Interviewer: The target is an anti-anti-sigma regulatory factor from Sphingomonas: MTAEDLRTRLVFAADFEGATEIDASGVESVGQAVLQLLVAANREARQSGQPFSIHNPSPAFVHRVVASRLADEIGLEIEKDDLQ

The starting binder is a nanobody: QVQLQESGGGLVQAGGSLRLSCAASGSNFSTSAMGWYRQAPGKEREFVAGIYSDGSTNYADSVKGRFTISRDNAKNTVYLQMNSLKPEDTAVYYCAVADAPFIIRFQRHELFYDYWGQGTQVTVSS

Predicted starting complex, target first:
């Protein structure tokens, strides 16, 4: 999936659905361009009062987001069981 | 490469039931979103039902309470149970799969589905 493909899907969700719910369970890797799109989509949703959430994040996605310190910027909730 | 094979279509009287199946190959089924669309003659293809990797589902208003989508990850198969069928349900039914790292849940637009079956005819007689 390219960043352009993701951008199109995010715009359509915001415009048509009025909410963006993303399943990230299939993510094997994620680049900086995609991370910045998710940040922008979350910011825009907050400004518009629309729901934005990321569900079922894969371990690869979580590790990349945490390493980039972007969890709050994309609305990703940190789980208590990280204490294992 | 993903290949989709629909089955279970046919002729049924109004008020009857059919169960459609769609077997997928070449897909990571557990992380895929799957859906059913239909197209009647002279009409645009329309969303019927979708099912996502977490088991959540979405239905067109016209089929809520009558149709049930389900999936069997071990068989890479999605099902559509169609009850209380009406003549208005007459259409070619298509199975679709979204096989992308990020799936936008509850999206109904066909552009978000990457692979499509060839369709199976459902005819509901009065």
């Amino acid at each position: 999936m390219t960043a352009e493909d993701l951008r199109t899907r995010l715009v359509f969700a915001a415009d048509f659905e009025g909410a963006t719910e993303i399943d990230a369970s299939g993510v094997e890797s994620v680049g900086q361009a995609v991370l910045q799109l998710l940040v922008a989509a979350n910011r825009e949703a907050r400004q518009s009062g629309q729901p934005f959430s990321i569900h079922n994040p894969s371990p690869a996605f979580v590790h990349r987001v945490v390493a980039s310190r972007l969890a709050d910027e994309i609305g990703l909730e940190i789980e208590k069981d990280d204490l294992q | 490469q993903v290949q989709l094979q629909e089955s279970g279509g046919g002729l049924v009287q109004a008020g009857g039931s059919l169960r459609l199946s769609c077997a997928a190959s070449g897909s990571n089924f557990s992380t895929s979103a799957m859906g059913w669309y239909r197209q009647a003659p002279g009409k645009e293809r329309e969303f019927v039902a979708g099912i996502y990797s977490d088991g959540s589902t979405n239905y067109a208003d016209s089929v809520k309470g009558r149709f049930t989508i389900s999936r069997d990850n071990a068989k890479n198969t999605v099902y559509l149970q169609m009850n209380s069928l009406k003549p208005e349900d007459t259409a070619v039914y298509y199975c679709a799969v979204a096989d992308a790292p990020f799936i936008i849940r509850f999206q109904r637009h066909e552009l978000f589905y990457d692979y499509w079956g060839q369709g199976t005819q459902v005819t509901v007689s009065s």

Where do they meet?

Designer: Mostly along the binder's CDR3, with residues numbered sequentially rather than by an antibody scheme. Binder Phe102 sits in a hydrophobic pocket, Ile103 and Arg105 pair with a target strand, and later loop residues lie along the target helix carrying Arg9, Phe12 and Ala13. Every structure and effect here is computed, not measured.

Interviewer: Binder Phe112 rests against target Arg9 and Phe12. True or false: with F112G, the binder no longer binds as well as our baseline, the starting design.

Designer: True, predicted binding is far weaker, and no reliable pose emerges. Glycine removes the side chain and may also loosen the loop.

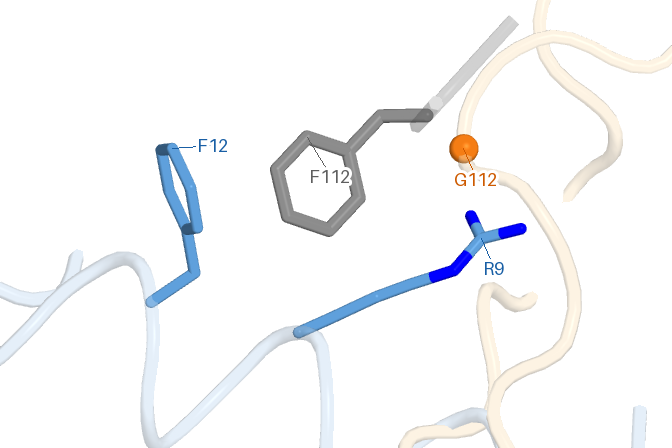
F112G beside target Arg9 and Phe12, with the old side chain gray, the new residue orange and target residues blue. The close-ups each come from a single predicted structure, whose polar contacts are dashed; the discussion ignores those that don't recur across predictions.

Interviewer: Binder Asp54, in CDR2, grazes target Asp23 and Asn56, while Arg108 grazes target Glu17. True or false: D54G+R108P would cost some binding.

Designer: True, a large loss is predicted, leaving the binder's placement uncertain. Both mutations remove a charge and alter backbone flexibility, so either could be responsible.

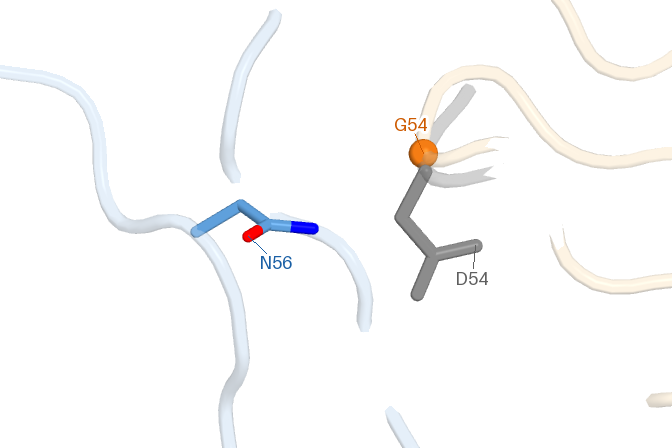
D54G near target Asn56.

Interviewer: F102V+R108P repeats that proline and changes the ring surrounded by target Met1, Leu6, Ile22, Ala24, Val27, Val34, Leu38 and Phe61. Which binds more tightly, variant or baseline?

Designer: The baseline, by a wide computed margin. The variant has no dependable pose. Valine probably underfills the pocket, but R108P prevents a clean attribution.

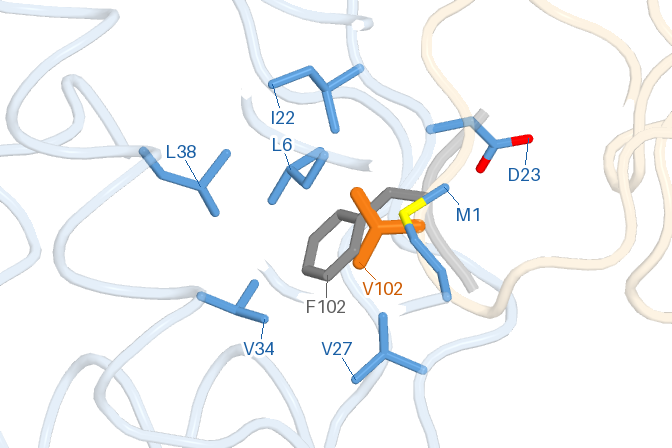
F102V among target residues including Leu6, Ile22, Val27 and Val34.

Interviewer: Binder Arg105 makes a backbone hydrogen bond and a salt bridge with target Glu21, touches Asp23 and hydrogen-bonds to His55. How does R105E rank against the baseline?

Designer: The baseline is predicted to bind far more strongly, and the variant's contacts are unresolved. The reversal puts a negative charge beside two target carboxylates, likely turning attraction into repulsion.

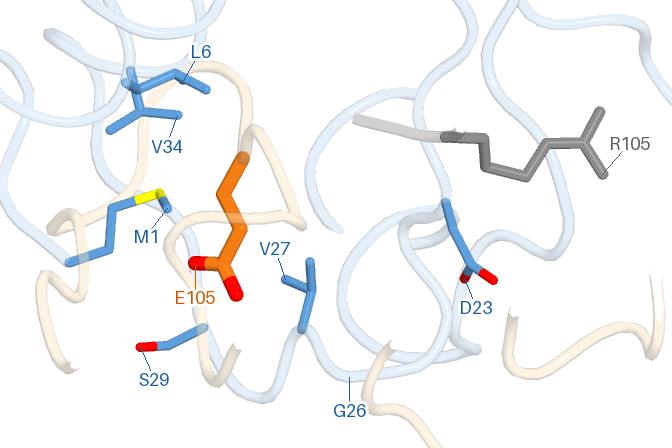
R105E, with target Met1, Leu6, Asp23 and Val27 among the residues drawn.

Interviewer: Binder Phe106 leans on target Glu21, and Phe112 on target Arg9 and Phe12. True or false: with F106I+F112I, binding falls below the baseline's.

Designer: True, it is expected to bind less well, with no settled pose. Isoleucine stays hydrophobic but branches near the backbone, so its shape may fit poorly at one or both positions.

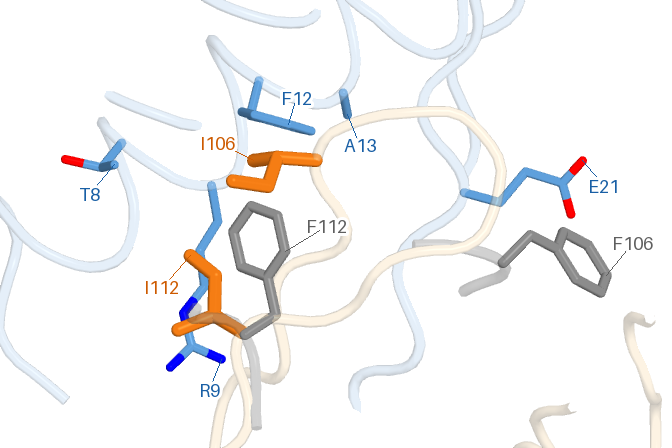
F106I+F112I with target Thr8, Arg9, Phe12, Ala13 and Glu21.

Interviewer: Binder Leu111, in CDR3, has no consistent target contact. True or false: L111I would cost some binding.

Designer: False, it gains predicted binding and becomes the baseline. Ile111 makes no consistent contact either, but the loop's packing shifts. Binder Ile104 trades target Ile22 for Leu10, Phe106 gains target Phe12 and Ala13, and Arg105 stops resting on target Asp23 and His55. The benefit seems indirect, perhaps through loop shape.

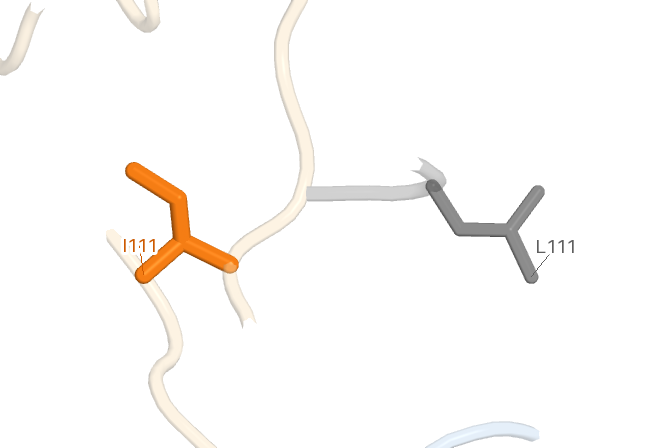
L111I, with no target residue near enough to draw.

Interviewer: In this baseline, binder His109 has no lasting contact with the target. Compare H109N with it: which binds more tightly?

Designer: Neither, they look equivalent in the prediction, so His109 stays. Asn109 finds no regular partner either, which plausibly explains the indifference.

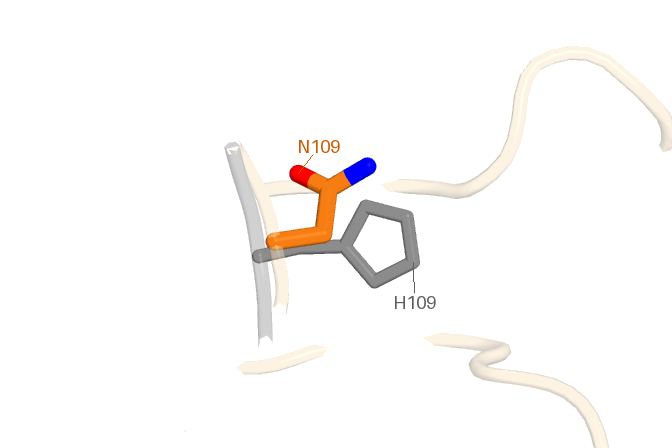
H109N, with no target residue within drawing range.

Interviewer: H109N+F112L combines that mutation with replacing the ring against target Arg9 and Phe12. Which ranks as the stronger binder?

Designer: The baseline, as modelled. Asn109 remains without a partner, and Leu112 still touches both target residues. Since H109N alone is neutral, leucine is the likelier cause, perhaps fitting this version of the loop less well.

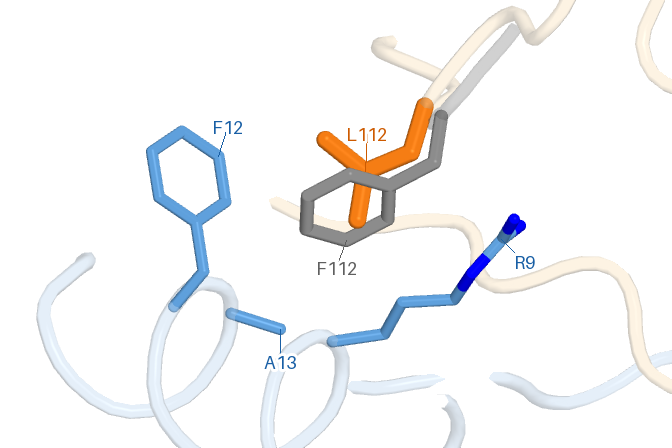
F112L with target Arg9, Phe12 and Ala13.

Interviewer: E110P+F112L pairs the same leucine with a change at binder Glu110, which has no stable target contact. True or false: it no longer binds as well as the baseline.

Designer: False, it is predicted to bind better, and both mutations carry forward. Pro110 has no stable contact, and Leu112 only brushes target Arg9. Binder Ile104 gains target Ala13 and Arg105 recovers its packing against target Asp23 and His55, while Phe106 leaves target Phe12, Ala13 and Phe16.

Given leucine's previous showing, E110P probably supplies the gain. It could stiffen the loop or remove an unfavorable charge near an acidic surface, though no variant isolates it.

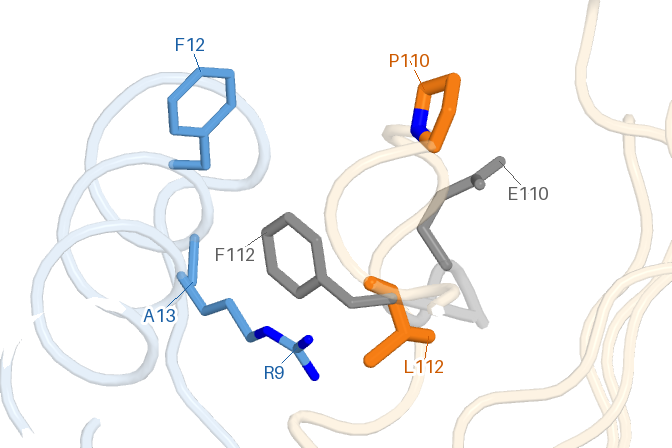
E110P+F112L with target Arg9, Phe12 and Ala13.

Interviewer: Binder Arg108 now has a salt bridge and a backbone hydrogen bond to target Glu17, while Leu112 skims target Arg9. True or false: R108K+L112Q would cost some binding.

Designer: False, computed binding improves, making this the baseline. Lys108 keeps the backbone bond and lies against Glu17 without the salt bridge, and Gln112 adds a backbone hydrogen bond to Arg9. Hydrogen bonds also appear from binder Ser53 to target Ser25 and from binder Arg105 to target His55. These may explain the gain, but neither mutation can claim it alone.

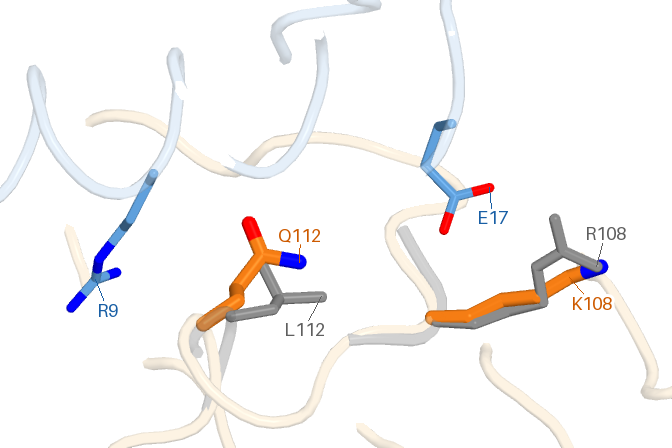
R108K+L112Q with target Arg9 and Glu17.

Interviewer: Binder Tyr52, in CDR2, lacks a persistent contact, whereas His109 now lies against target Phe12 and Phe16. Compare Y52N+H109N with the baseline: which binds more tightly?

Designer: Neither, predicted binding is about equal, and the baseline stands. Asn52 has no regular partner, and Asn109 keeps only Phe12. Binder Arg105 gains target Ile22, while the new hydrogen bonds to target Ser25 and His55 disappear. Apparently neither those bonds nor these two binder rings are essential.

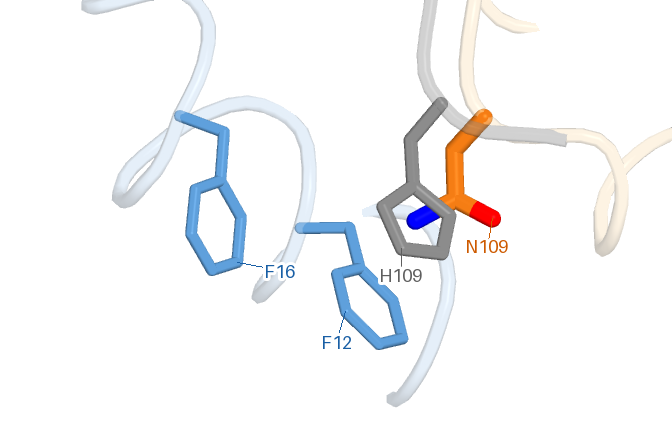
H109N beside target Phe12 and Phe16.

Interviewer: Binder Asp114, late in CDR3, forms a salt bridge with target Arg9. Rank D114L against the baseline.

Designer: The baseline is expected to bind much more strongly. Leu114 settles against target Phe12 instead, and binder Thr31, Ser53 and Ala100 lose contacts with target Gly26, Ser25 and Met1, respectively. The charge pair likely helps position the whole binder in a way that the new hydrophobic contact cannot.

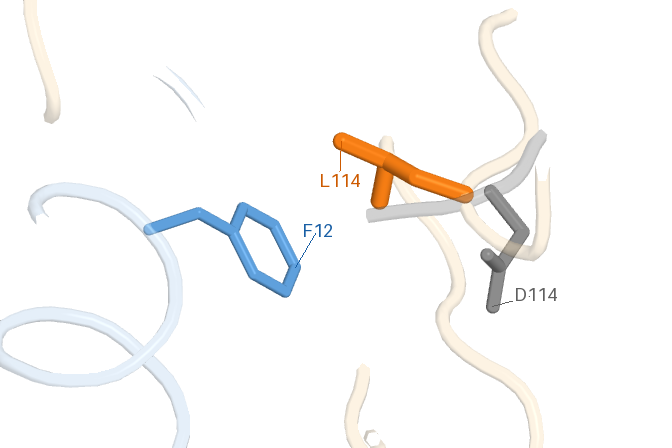
D114L with target Phe12.

Interviewer: F102N+F106L changes the binder's pocket residue and the ring against target Glu21. True or false: it no longer matches the baseline's binding.

Designer: True, modelled binding drops sharply, with no trustworthy pose. Burying a polar amide among hydrophobic side chains is usually costly, so I suspect Asn102, although Leu106 may contribute.

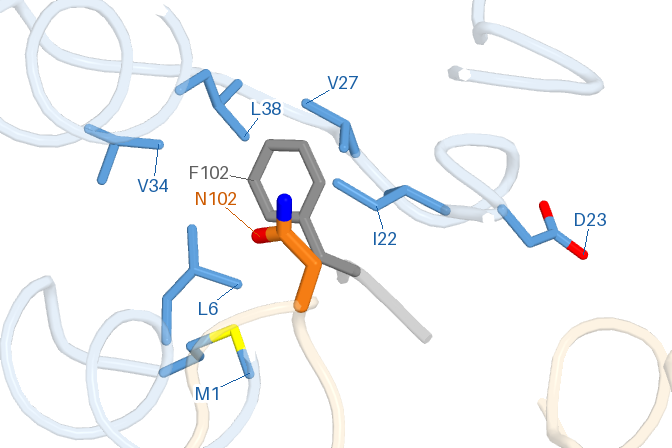
F102N with target residues including Met1, Leu6, Ile22 and Leu38.

Interviewer: Binder Thr31, in CDR1, sits against target Ser25 and Gly26, and Asp114 pairs with target Arg9. True or false: T31Q+D114W would sacrifice binding.

Designer: True, the predicted loss is large, and new contacts cannot be assigned. Tryptophan, like leucine, cannot form the salt bridge. That may be enough, so the effect of Gln31 remains unknown.

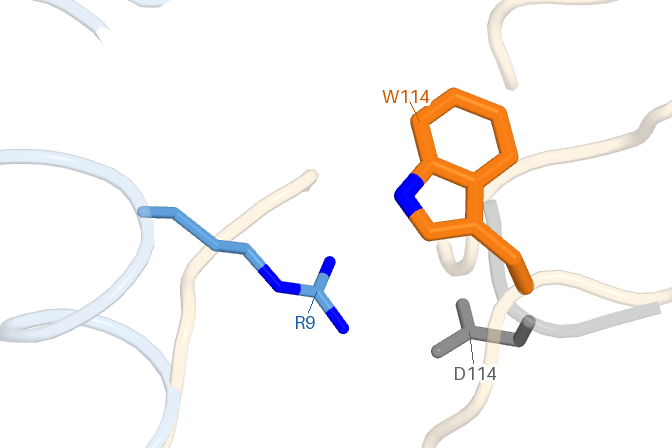
D114W with target Arg9.

Interviewer: In CDR3, Ala100 touches target Met1 and Gln107 touches target Ala13. Which binds more tightly, A100L+Q107R or the baseline?

Designer: The baseline, by far, in the prediction. The variant finds no convincing placement. Both side chains grow, so crowding at either position is plausible, as is trouble from the added charge.

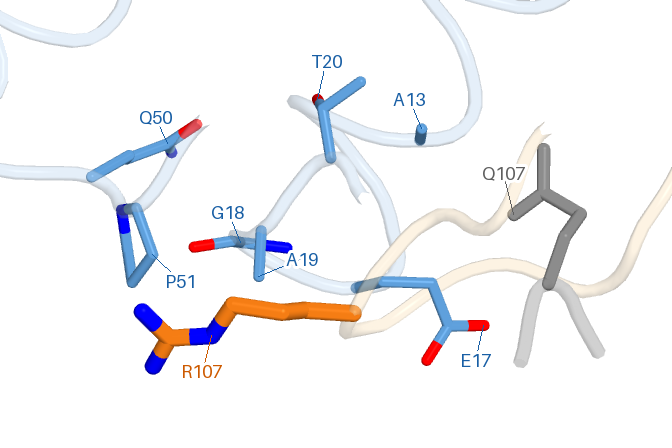
Q107R with target residues including Ala13, Glu17 and Thr20.

Interviewer: Binder Asp54 just reaches target Asn56, and Ile103 bonds backbone to backbone with target Asp23. Where does D54Y+I103P rank?

Designer: Far below the baseline in computed binding, without a reliable pose. Proline lacks an amide hydrogen and restricts the backbone, so it could disrupt strand pairing. Still, both variants that replace Asp54 fare badly, so I cannot dismiss that change.

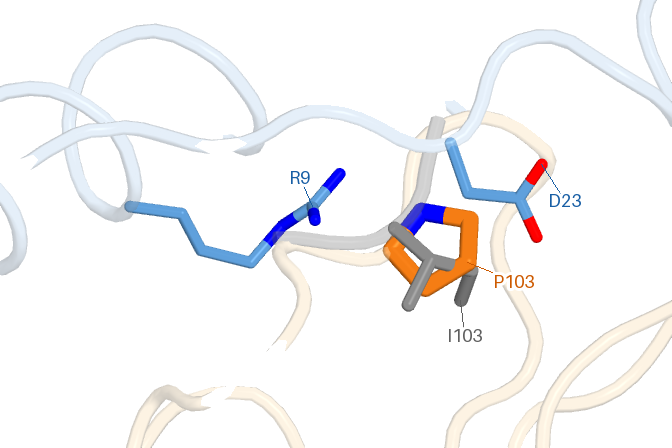
I103P with target Arg9 and Asp23.

Interviewer: Binder Arg105 engages target Glu21, Asp23 and His55, while Gln107 meets target Ala13. True or false: with R105V+Q107H, binding falls short of the baseline's.

Designer: True, it is predicted to bind far less well, and its pose is uncertain. Valine suits strands but cannot supply arginine's salt bridge or reach. That reading agrees with R105E, although His107 could also matter.

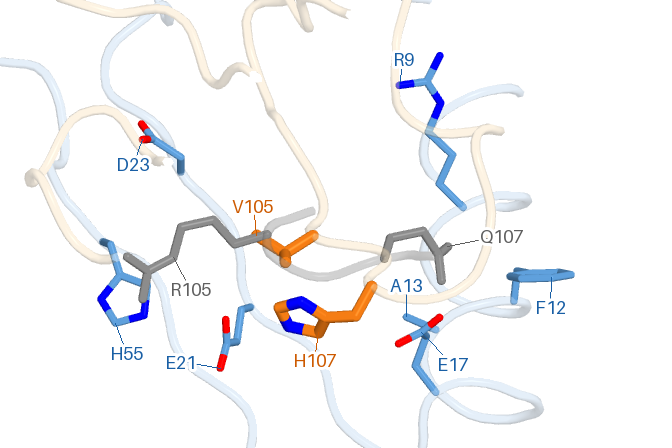
R105V+Q107H with target residues including Ala13, Glu21, Asp23 and His55.

Interviewer: Which design comes out best overall?

Designer: The one carrying R108K+E110P+L111I+F112Q relative to the start. It has a confidently modelled interface and far better predicted binding than the starting design: QVQLQESGGGLVQAGGSLRLSCAASGSNFSTSAMGWYRQAPGKEREFVAGIYSDGSTNYADSVKGRFTISRDNAKNTVYLQMNSLKPEDTAVYYCAVADAPFIIRFQKHPIQYDYWGQGTQVTVSS

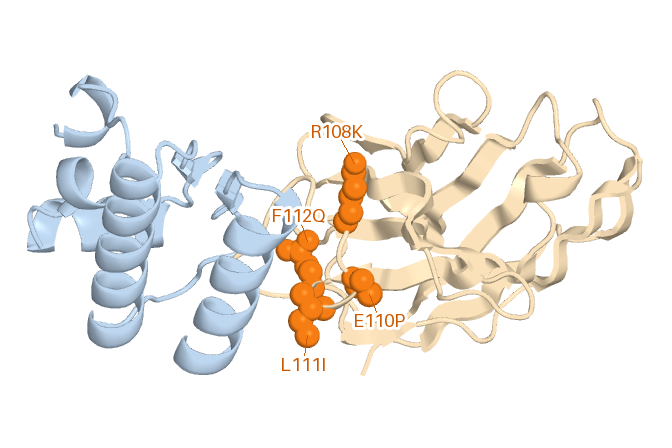
The final complex, with the target pale blue, the binder pale orange and side chains that differ from the start as orange spheres.

Interviewer: What does this target want from a binder?

Designer: The predictions favor two charge pairs, each supported by a single mutation: binder Arg105 with target Glu21, and binder Asp114 with target Arg9. They also favor a large hydrophobic ring at binder position 102 and a backbone at 103 that can pair with target Asp23, though that evidence comes from double mutations.

The room for improvement lies beside the target helix, where the preferred binder combination is Lys108, Pro110, Ile111 and Gln112. Loop shape seems to matter here, since mutations without direct contacts can help, and position 112 can do without its ring once its neighbors change. Binder positions 52 and 109 tolerate asparagine.

The predictions argue against reversing the charge at 105, removing it at 114, or putting glycine at 112. More tentatively, they disfavor small or polar residues at 102, proline at 103 or 108, and enlarging 100 and 107 together.